# Antibody substitutions against the TAFH domain of mouse TFIID subunit 4B

The target is the TAFH domain of mouse transcription initiation factor TFIID subunit 4B.

Target sequence: ENVKKCKNFLSMLIKLACSGSQSPEMGQNVKRLVEQLLDAEIEAEEFTRKLYIELKSAPQPHLVPFLKKSVVALRQLLPNSQSFIENCVKEVSGDVVI

Starting antibody Fv, numbered sequentially along its heavy and light chains: VH: EVQLVQSGAEVKKPGSSVKVSCKASGGSNFGVLISWVRQAPGQGLEWMGGIVPFLDFTNYAQKFQGRVTITADESTSTAYMELSSLRSEDTAVYYCARRVVITPNPRDAVVSWGQGTLVTVSS VL: NFMLTQPHSVSESPGKTVTISCTRSSGSIGSSFVYWYQQRPGSAPTTVIYRNSYRPSGVPDRFSGSIDSSSNSASLTISGLKTEDEADYYCQSEDTSTGIIVFGGGTKLTVL

This is the structural model for those sequences.
């Protein structure tokens, strides 16, 4: 349950940051942050701090505890972070319909 | 342009409970904060509490702690506020307010308001 | 916890400019975003300023918001006053460490 919510959160965050209404740099920076989190190069505290800077948003006190509950299990569920990120990006651009 | 539609007015007796609903249409459920705010006759706006359903986070104003319960159903995009042990001082218009708290788009941070629900507590 | 203090009422003539203050009692006004709401009698509030200084679609550019760190306050400025601007105005901010939301006491604007 929490792992699925965490996966959906990270997926939706990538989709929104990579949408055509945002700068290409923002999309790439958000993808890099998610990759680093999933690869355990950074943890919830550093991820959220950098995310707030990138999104120009106010801190949310509930986000770090939410990520801490789920991120270890999510890393085991998603051993290939690059594949996860690529699939999120494909969903933003949409598939060609024949 | 998210629209918030609240349940209709209610008349309640002291000691009972009321549950007000707030249904959102036209918006994403991602990263949303729903707040409940009340306004007694002739008075200002008073925050009661709020919920971030996606993160299972609920917070209450100290004044209402123990009497208010805020819940949400993401599948119907509906939030609920239940106030128990009603007193005549709880007579007010109850509003829901919604904004996105995690978003790359500043326009998503606009606060939308429901139309209000009058709750009258009288014997 | 902190309080947001607004003047109880302000008044000004059509065409003139009014500024409504919102002073934070403790902690920095700049630590969170400030929102401003307009409420006409018998109606729900509507948002006129979000995130300190942004206007929602449909809000005229004569409405502006600002932050002053030296006085620890936010301000709503309405230029070119119209009689339709007569309403109650509320500021709102948040304690980012707890997520508690605080409203100012409200200001009644009269356009004479």
């Amino acid at each position: 349950e929490n792992v699925k919510k965490c996966k959906n959160f990270l997926s939706m965050l990538i989709k929104l940051a990579c949408s055509g209404s945002q700068s290409p740099e923002m999309g790439q920076n958000v993808k890099r942050l998610v990759e680093q989190l999933l690869d355990a190069e950074i943890e919830a505290e550093e991820f959220t701090r950098k995310l707030y800077i990138e999104l120009k948003s106010a801190p949310q006190p509930h986000l770090v505890p939410f990520l801490k509950k789920s991120v270890v299990a999510l890393r085991q569920l998603l051993p290939n972070s690059q594949s996860f990120i690529e699939n999120c990006v494909k969903e933003v651009s949409g598939d060609v319909v024949i | 342009e998210v629209q918030l539609v609240q349940s209709g007015a209610e008349v309640k007796k002291p000691g009972s409970s009321v549950k007000v609903s707030c249904k959102a249409s036209g918006g994403s459920n991602f990263g949303v904060l729903i707040s409940w705010v009340r306004q007694a006759p002739g008075q200002g706006l008073e925050w009661m509490g709020g919920i971030v359903p996606f993160l299972d986070f609920t917070n209450y104003a100290q004044k209402f702690q123990g009497r208010v319960t805020i819940t949400a159903d993401e599948s119907t995009s509906t939030a609920y506020m239940e106030l128990s042990s009603l007193r005549s001082e709880d007579t007010a218009v109850y509003y829901c307010a919604r904004r996105v708290v995690i978003t790359p788009n500043p326009r998503d941070a606009v606060v939308s308001w429901g139309q209000g629900t009058l709750v009258t507590v009288s014997s | 916890n902190f309080m947001l203090t607004q003047p109880h009422s302000v008044s000004e003539s059509p065409g003139k400019t009014v500024t409504i203050s919102c002073t934070r009692s403790s902690g920095s006004i700049g630590s969170s975003f400030v929102y401003w709401y307009q409420q006409r009698p018998g109606s729900a509030p509507t948002t006129v300023i979000y995130r300190n200084s942004y206007r929602p679609s449909g809000v005229p550019d004569r409405f502006s918001g600002s932050i002053d760190s030296s006085s620890n306050s936010a301000s709503l400025t309405i230029s070119g006053l119209k009689t339709e601007d007569e309403a109650d105005y509320y500021c709102q901010s948040e304690d980012t460490s707890t997520g508690i939301i605080v409203f100012g006491g409200g200001t009644k604007l009269t356009v004479l």

Every structure and outcome here is a computed prediction, and none rests on a measurement.

1. Heavy L55, in CDR-H2, lies against target H62, L63 and F66. What does the substitution L55I do? Result: Predicted binding is about the same, so the starting antibody remains the reference for comparison. Isoleucine keeps target H62 and F66 but leaves L63, suggesting that this last contact is dispensable.

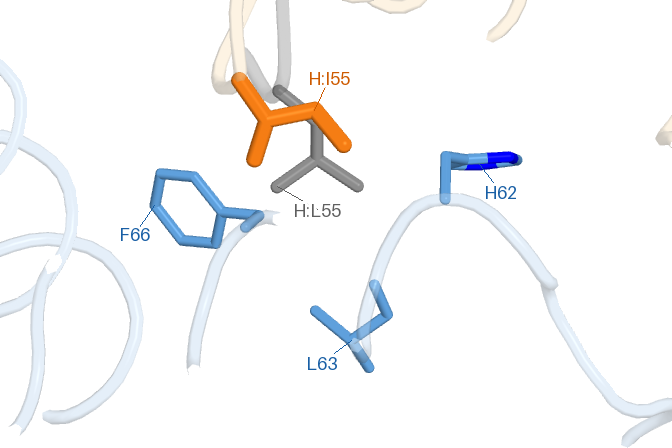
Heavy L55I beside target H62, L63 and F66, with the old side chain gray, the new one orange and target residues blue. Each close-up shows one of several predicted models, with close polar atoms joined by dashes; the description keeps to bonds found in a majority of the models.

2. Heavy P104, in CDR-H3, rests on target L16, Q22 and M26. How does P104W fare? Result: The design is predicted to bind much more weakly, and proline stays. Tryptophan keeps those neighbors and adds target L13, A17, V30 and L55. More contact need not mean a better fit: the large, rigid ring may crowd the site.

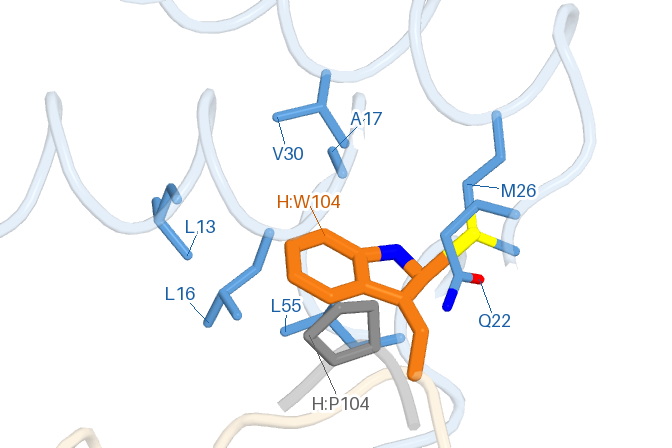
Heavy P104W among target L13, L16, A17, Q22, M26, V30 and L55.

3. What if P104K puts lysine at that heavy position, next to target L16, Q22 and M26? Result: The substitution is expected to hurt and is dropped. Lysine hydrogen-bonds to the backbone of target L16 and S19 and touches M26, while heavy D56 loses its salt bridge to target K5. Placing a charge in largely nonpolar surroundings may cost more than the hydrogen bonds repay.

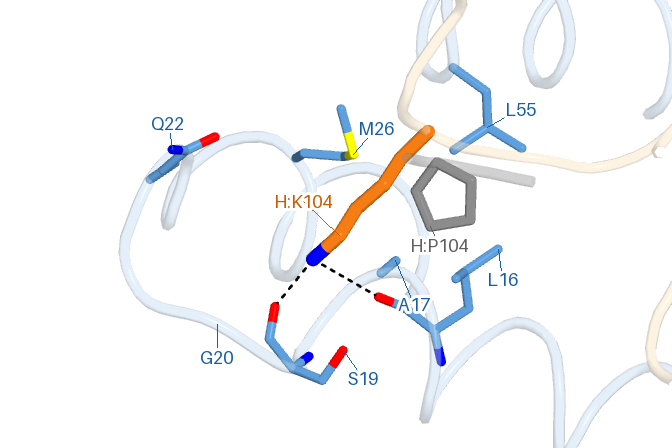
Heavy P104K with target L16, S19, Q22 and M26.

4. Heavy F57, in CDR-H2, sits against target H62. Does adding a hydroxyl through F57Y matter? Result: Modelled affinity hardly moves, and the reference stands. The ring still meets target H62, and the hydroxyl appears to find no partner.

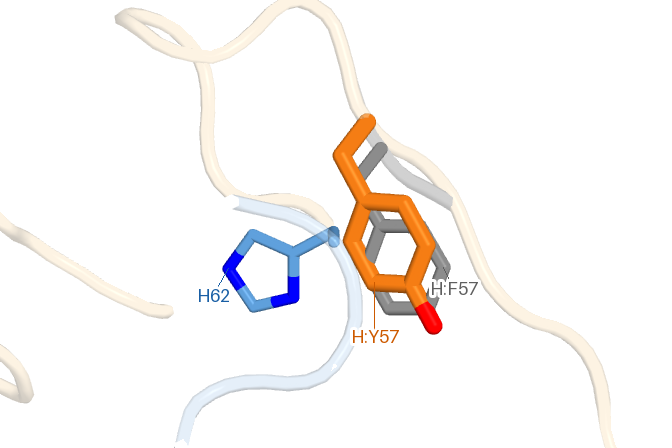
Heavy F57Y next to target H62.

5. Heavy N105, in CDR-H3, only grazes target Q22. What follows from N105H? Result: No real change in binding is predicted, so asparagine stays. Histidine lies against target Q22 and hydrogen-bonds to it. Meanwhile, target K5 trades its salt bridge with heavy D56 for a hydrogen bond to the backbone of heavy P53. The gains and losses may cancel.

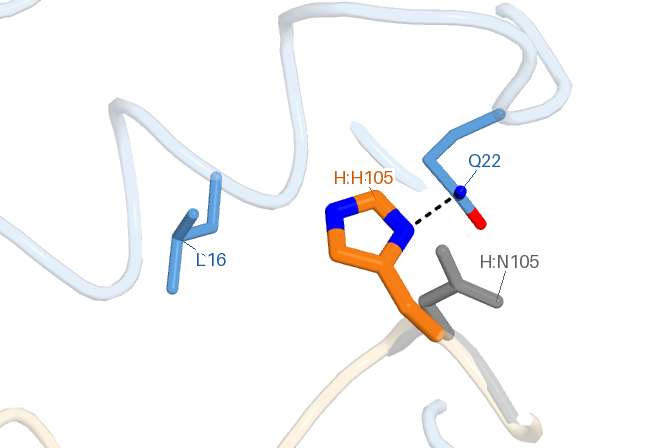
Heavy N105H near target L16 and Q22.

6. Light R51, in CDR-L2, brushes target K56 and S57. What happens when R51Q removes its charge? Result: This design is predicted to bind more weakly and is set aside. Glutamine makes no lasting target contact, light F33 leaves target S57, and heavy P104 leaves target Q22 and M26. Arginine may help position the neighboring loops, since its own faint contacts explain little.

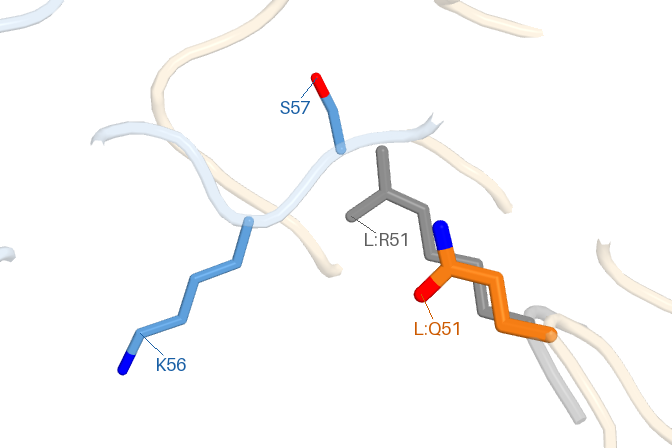
Light R51Q with target K56 and S57.

7. Heavy F57 contacts only target H62. How does the larger ring of F57W compare? Result: The design is predicted to bind more tightly and becomes the reference. Tryptophan spans target H62, L63 and F66, and heavy N59 gains a hydrogen bond to target H62, although the heavy D56 salt bridge goes. The broader ring probably covers this patch better than phenylalanine or tyrosine can.

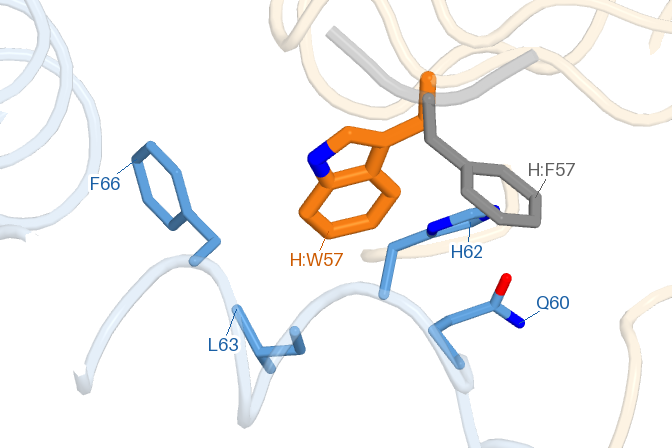
Heavy F57W beside target Q60, H62, L63 and F66.

8. Heavy G31, in CDR-H1, has no stable contact with the target. What comes of G31M? Result: The substitution is expected to help, and it joins heavy W57 in the reference. Methionine reaches target F9, plausibly burying more of that ring under a flexible, nonpolar side chain. Backbone hydrogen bonds also link heavy F54 to target K5 and heavy V101 to target S57, while heavy W57 gives up target L63 and F66.

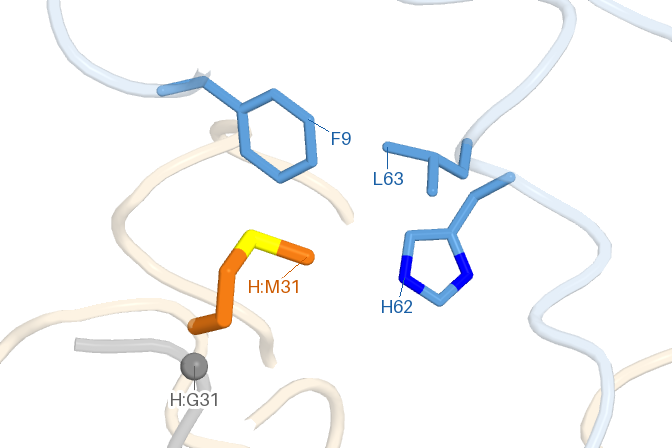
Heavy G31M with target F9, H62 and L63.

9. In this reference, heavy P104 touches target L16, A17, Q22 and L55. What is the effect of P104M? Result: Predicted binding stays level, and proline is retained. Methionine spreads over target L13, L16, A17, G20, S21, M26, V30 and L55, but the backbone hydrogen bonds from design 8 disappear. Its flexibility may let it fit where tryptophan fits poorly, though without net benefit.

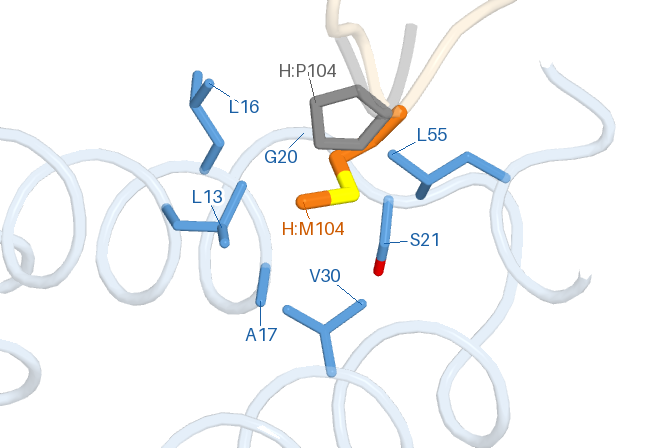
Heavy P104M among target L13, L16, A17, G20, S21, V30 and L55.

10. Heavy L55 now lies against target H62 and F66. How does L55I fare with heavy W57 and M31 present? Result: The design is predicted to bind slightly more tightly and takes over as the reference. Isoleucine has the same partners, and heavy F54 loses its backbone hydrogen bond to target K5, so the contacts do not explain the small gain. Unlike in design 1, there is no contact with target L63 to give up, which may matter.

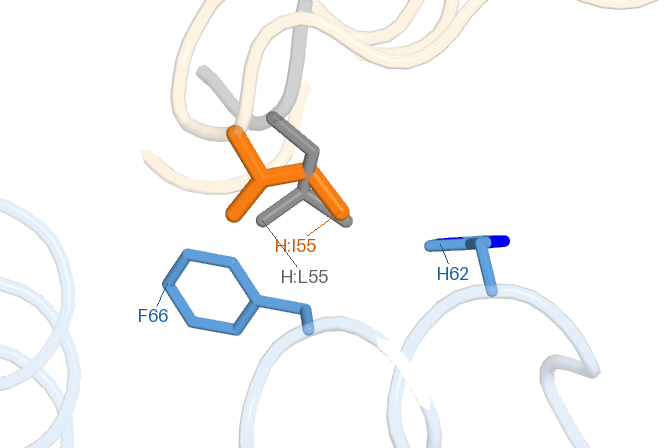
Heavy L55I next to target H62 and F66.

11. Heavy P104 now rests on target L16 and A17. What does a small polar residue do here, in P104S? Result: Expected affinity is essentially unchanged, as is the reference. Serine keeps only target L16, while heavy I102 shifts from target Y52 to F9. The proline ring itself seems not to be essential.

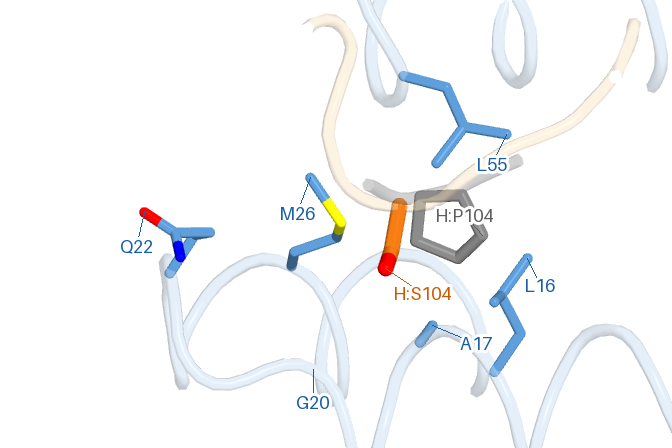
Heavy P104S with target L16, A17, G20, Q22, M26 and L55.

12. Starting from that same proline on target L16 and A17, how does heavy P104M behave alongside heavy I55? Result: It is expected neither to help nor to hurt, and is not adopted. Methionine adds target L13, Q22, M26, V30 and L55. The cost of holding a long side chain still may offset the extra packing.

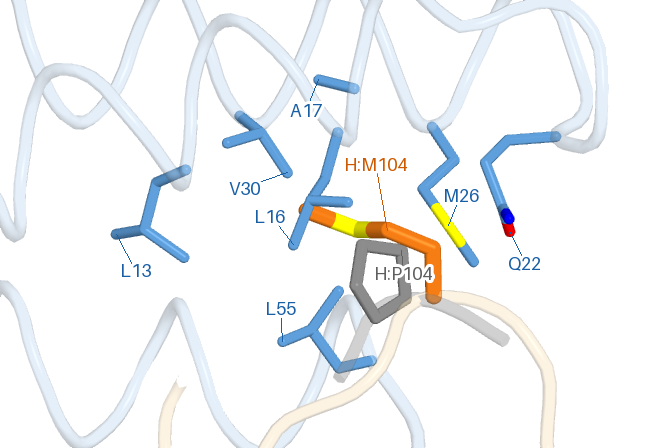
Heavy P104M among target L13, L16, A17, Q22, M26, V30 and L55.

13. Heavy I102, in CDR-H3, meets target Y52 and Q60. Does moving its branch point with I102L make a difference? Result: The design is predicted to bind about as tightly as the reference, which keeps isoleucine. Leucine contacts target F9, Y52 and L55, suggesting that this nonpolar area accepts either shape.

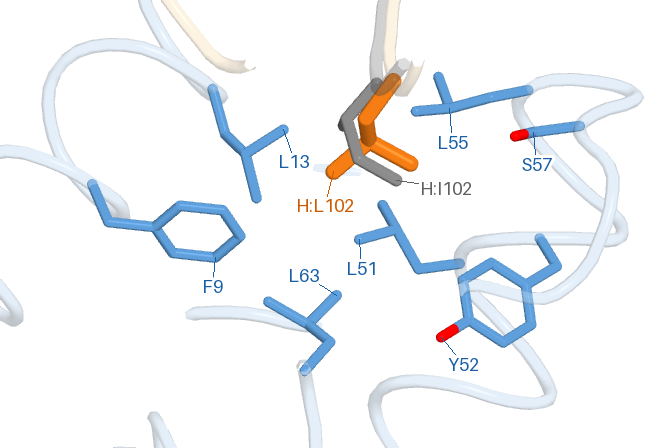
Heavy I102L with target F9, Y52, L55 and their neighbors.

14. Light T96, in CDR-L3, leans on target P59. What if T96G removes the side chain? Result: Computed binding is much the same, and threonine stays. Glycine only skims target P59 and P61, so the threonine contact probably contributes little.

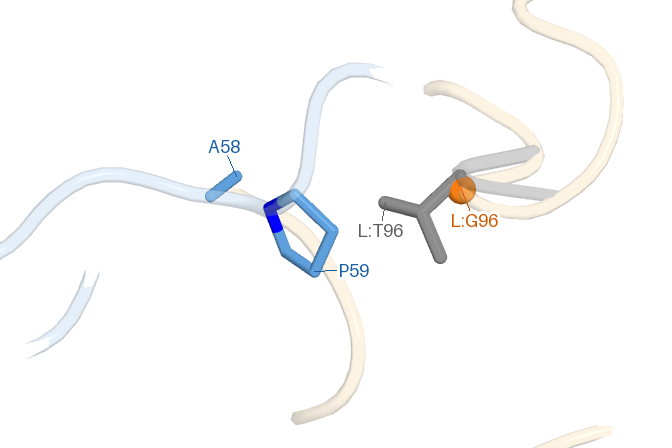
Light T96G near target A58 and P59.

15. What if light T96, on target P59, instead takes an amide side chain through T96N? Result: The predicted effect is negligible, and the reference holds. Asparagine still rests on target P59, consistent with a tolerant position. The salt bridge from heavy D56 to target K5 reappears without evident benefit.

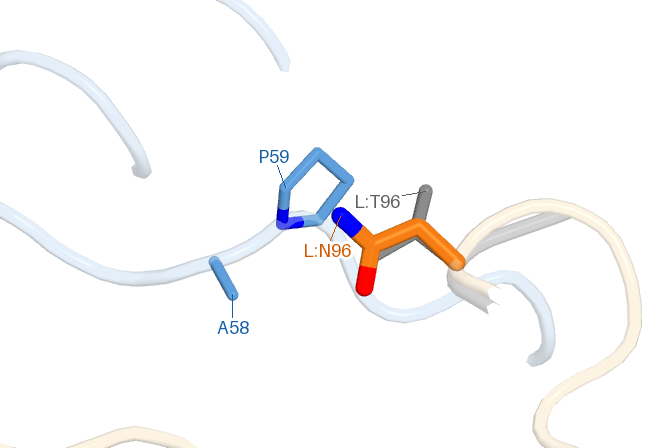
Light T96N beside target A58 and P59.

16. Heavy F30, in CDR-H1, lies across target F9, M12, L13 and L16. How does F30V compare? Result: This design is predicted to bind far more weakly and is discarded. Valine scarcely reaches target L16, and CDR-H3 loses contacts with target Y52 and Q60. Although nonpolar, valine is probably too short to cover this face of the helix.

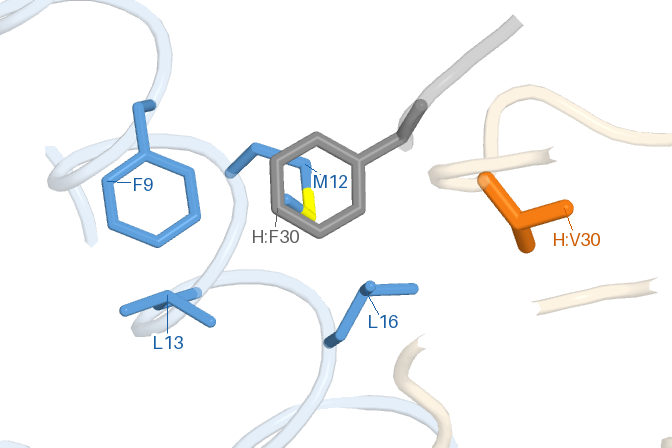
Heavy F30V with target F9, M12, L13 and L16.

17. Heavy F54, in CDR-H2, presses against target N8 and F9. What does changing the ring through F54H do? Result: The substitution is expected to hurt, so phenylalanine remains. Histidine makes only glancing contact with target K5, N8 and F9, and its smaller, more polar ring likely suits F9 less well. Heavy D56 pairs with target K5 but also approaches the like charge of target E1.

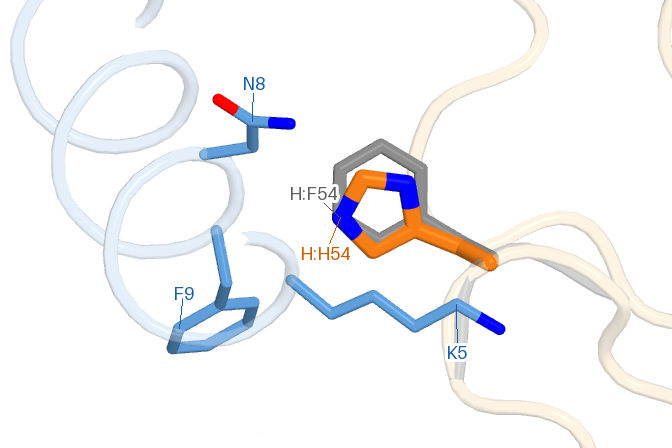
Heavy F54H next to target K5, N8 and F9.

18. Light T96 still contacts target P59. What happens when T96S trims its methyl group? Result: Binding is predicted to be similar, and the substitution is not kept. Serine stays on target P59, while heavy N105 gains hydrogen bonds to target S21 and Q22. As with glycine and asparagine, side-chain identity seems to matter little here.

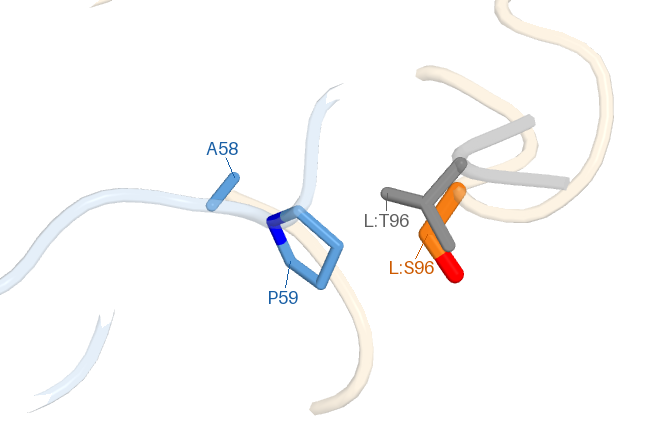
Light T96S near target A58 and P59.

19. Heavy G27, in CDR-H1, is in marginal contact with target V97. What does G27M bring? Result: Modelled affinity is about equal, and the reference is unchanged. Methionine finds no consistent target partner, so it presumably buries little new surface.

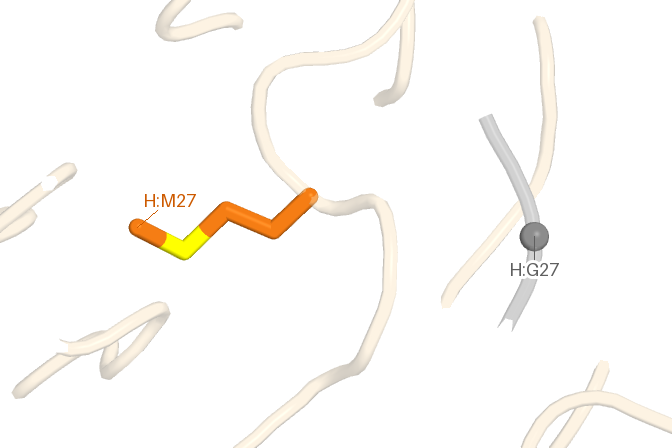
Heavy G27M, with the old binder laid onto the new pose and no target residue close enough to draw.

The best design overall carries heavy G31M, L55I and F57W. It is predicted to bind much more tightly than the starting antibody, and its interface is modelled with confidence.

Final sequence: VH: EVQLVQSGAEVKKPGSSVKVSCKASGGSNFMVLISWVRQAPGQGLEWMGGIVPFIDWTNYAQKFQGRVTITADESTSTAYMELSSLRSEDTAVYYCARRVVITPNPRDAVVSWGQGTLVTVSS VL: NFMLTQPHSVSESPGKTVTISCTRSSGSIGSSFVYWYQQRPGSAPTTVIYRNSYRPSGVPDRFSGSIDSSSNSASLTISGLKTEDEADYYCQSEDTSTGIIVFGGGTKLTVL

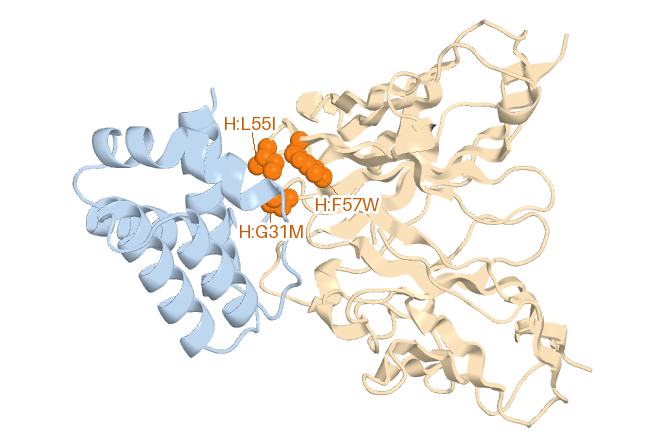
The whole final complex, with the target pale blue, the binder pale orange and the side chains that differ from the start as orange spheres.

The predictions favor a binder that covers the target's helical face at F9, M12, L13 and L16 with sizeable nonpolar side chains: phenylalanine at heavy 30 and 54, and methionine at heavy 31. Around target H62 and F66, they favor tryptophan at heavy 57 and an aliphatic residue at heavy 55, where isoleucine has a slight edge once heavy M31 and W57 are present. Heavy 102 accepts isoleucine or leucine against target Y52, and arginine is preferred to glutamine at light 51 despite its sparse contacts. Heavy V101 on target Q60 and light F33 on target S57 and A58 also belong to the interface, but their preferences are untested.

Heavy 104 tolerates proline, serine or methionine, and light 96 accepts several small residues. The predictions argue against tryptophan or lysine at heavy 104, and against smaller or more polar replacements for the phenylalanines at heavy 30 and 54. Extra contacts or hydrogen bonds alone are not a reliable sign of tighter predicted binding.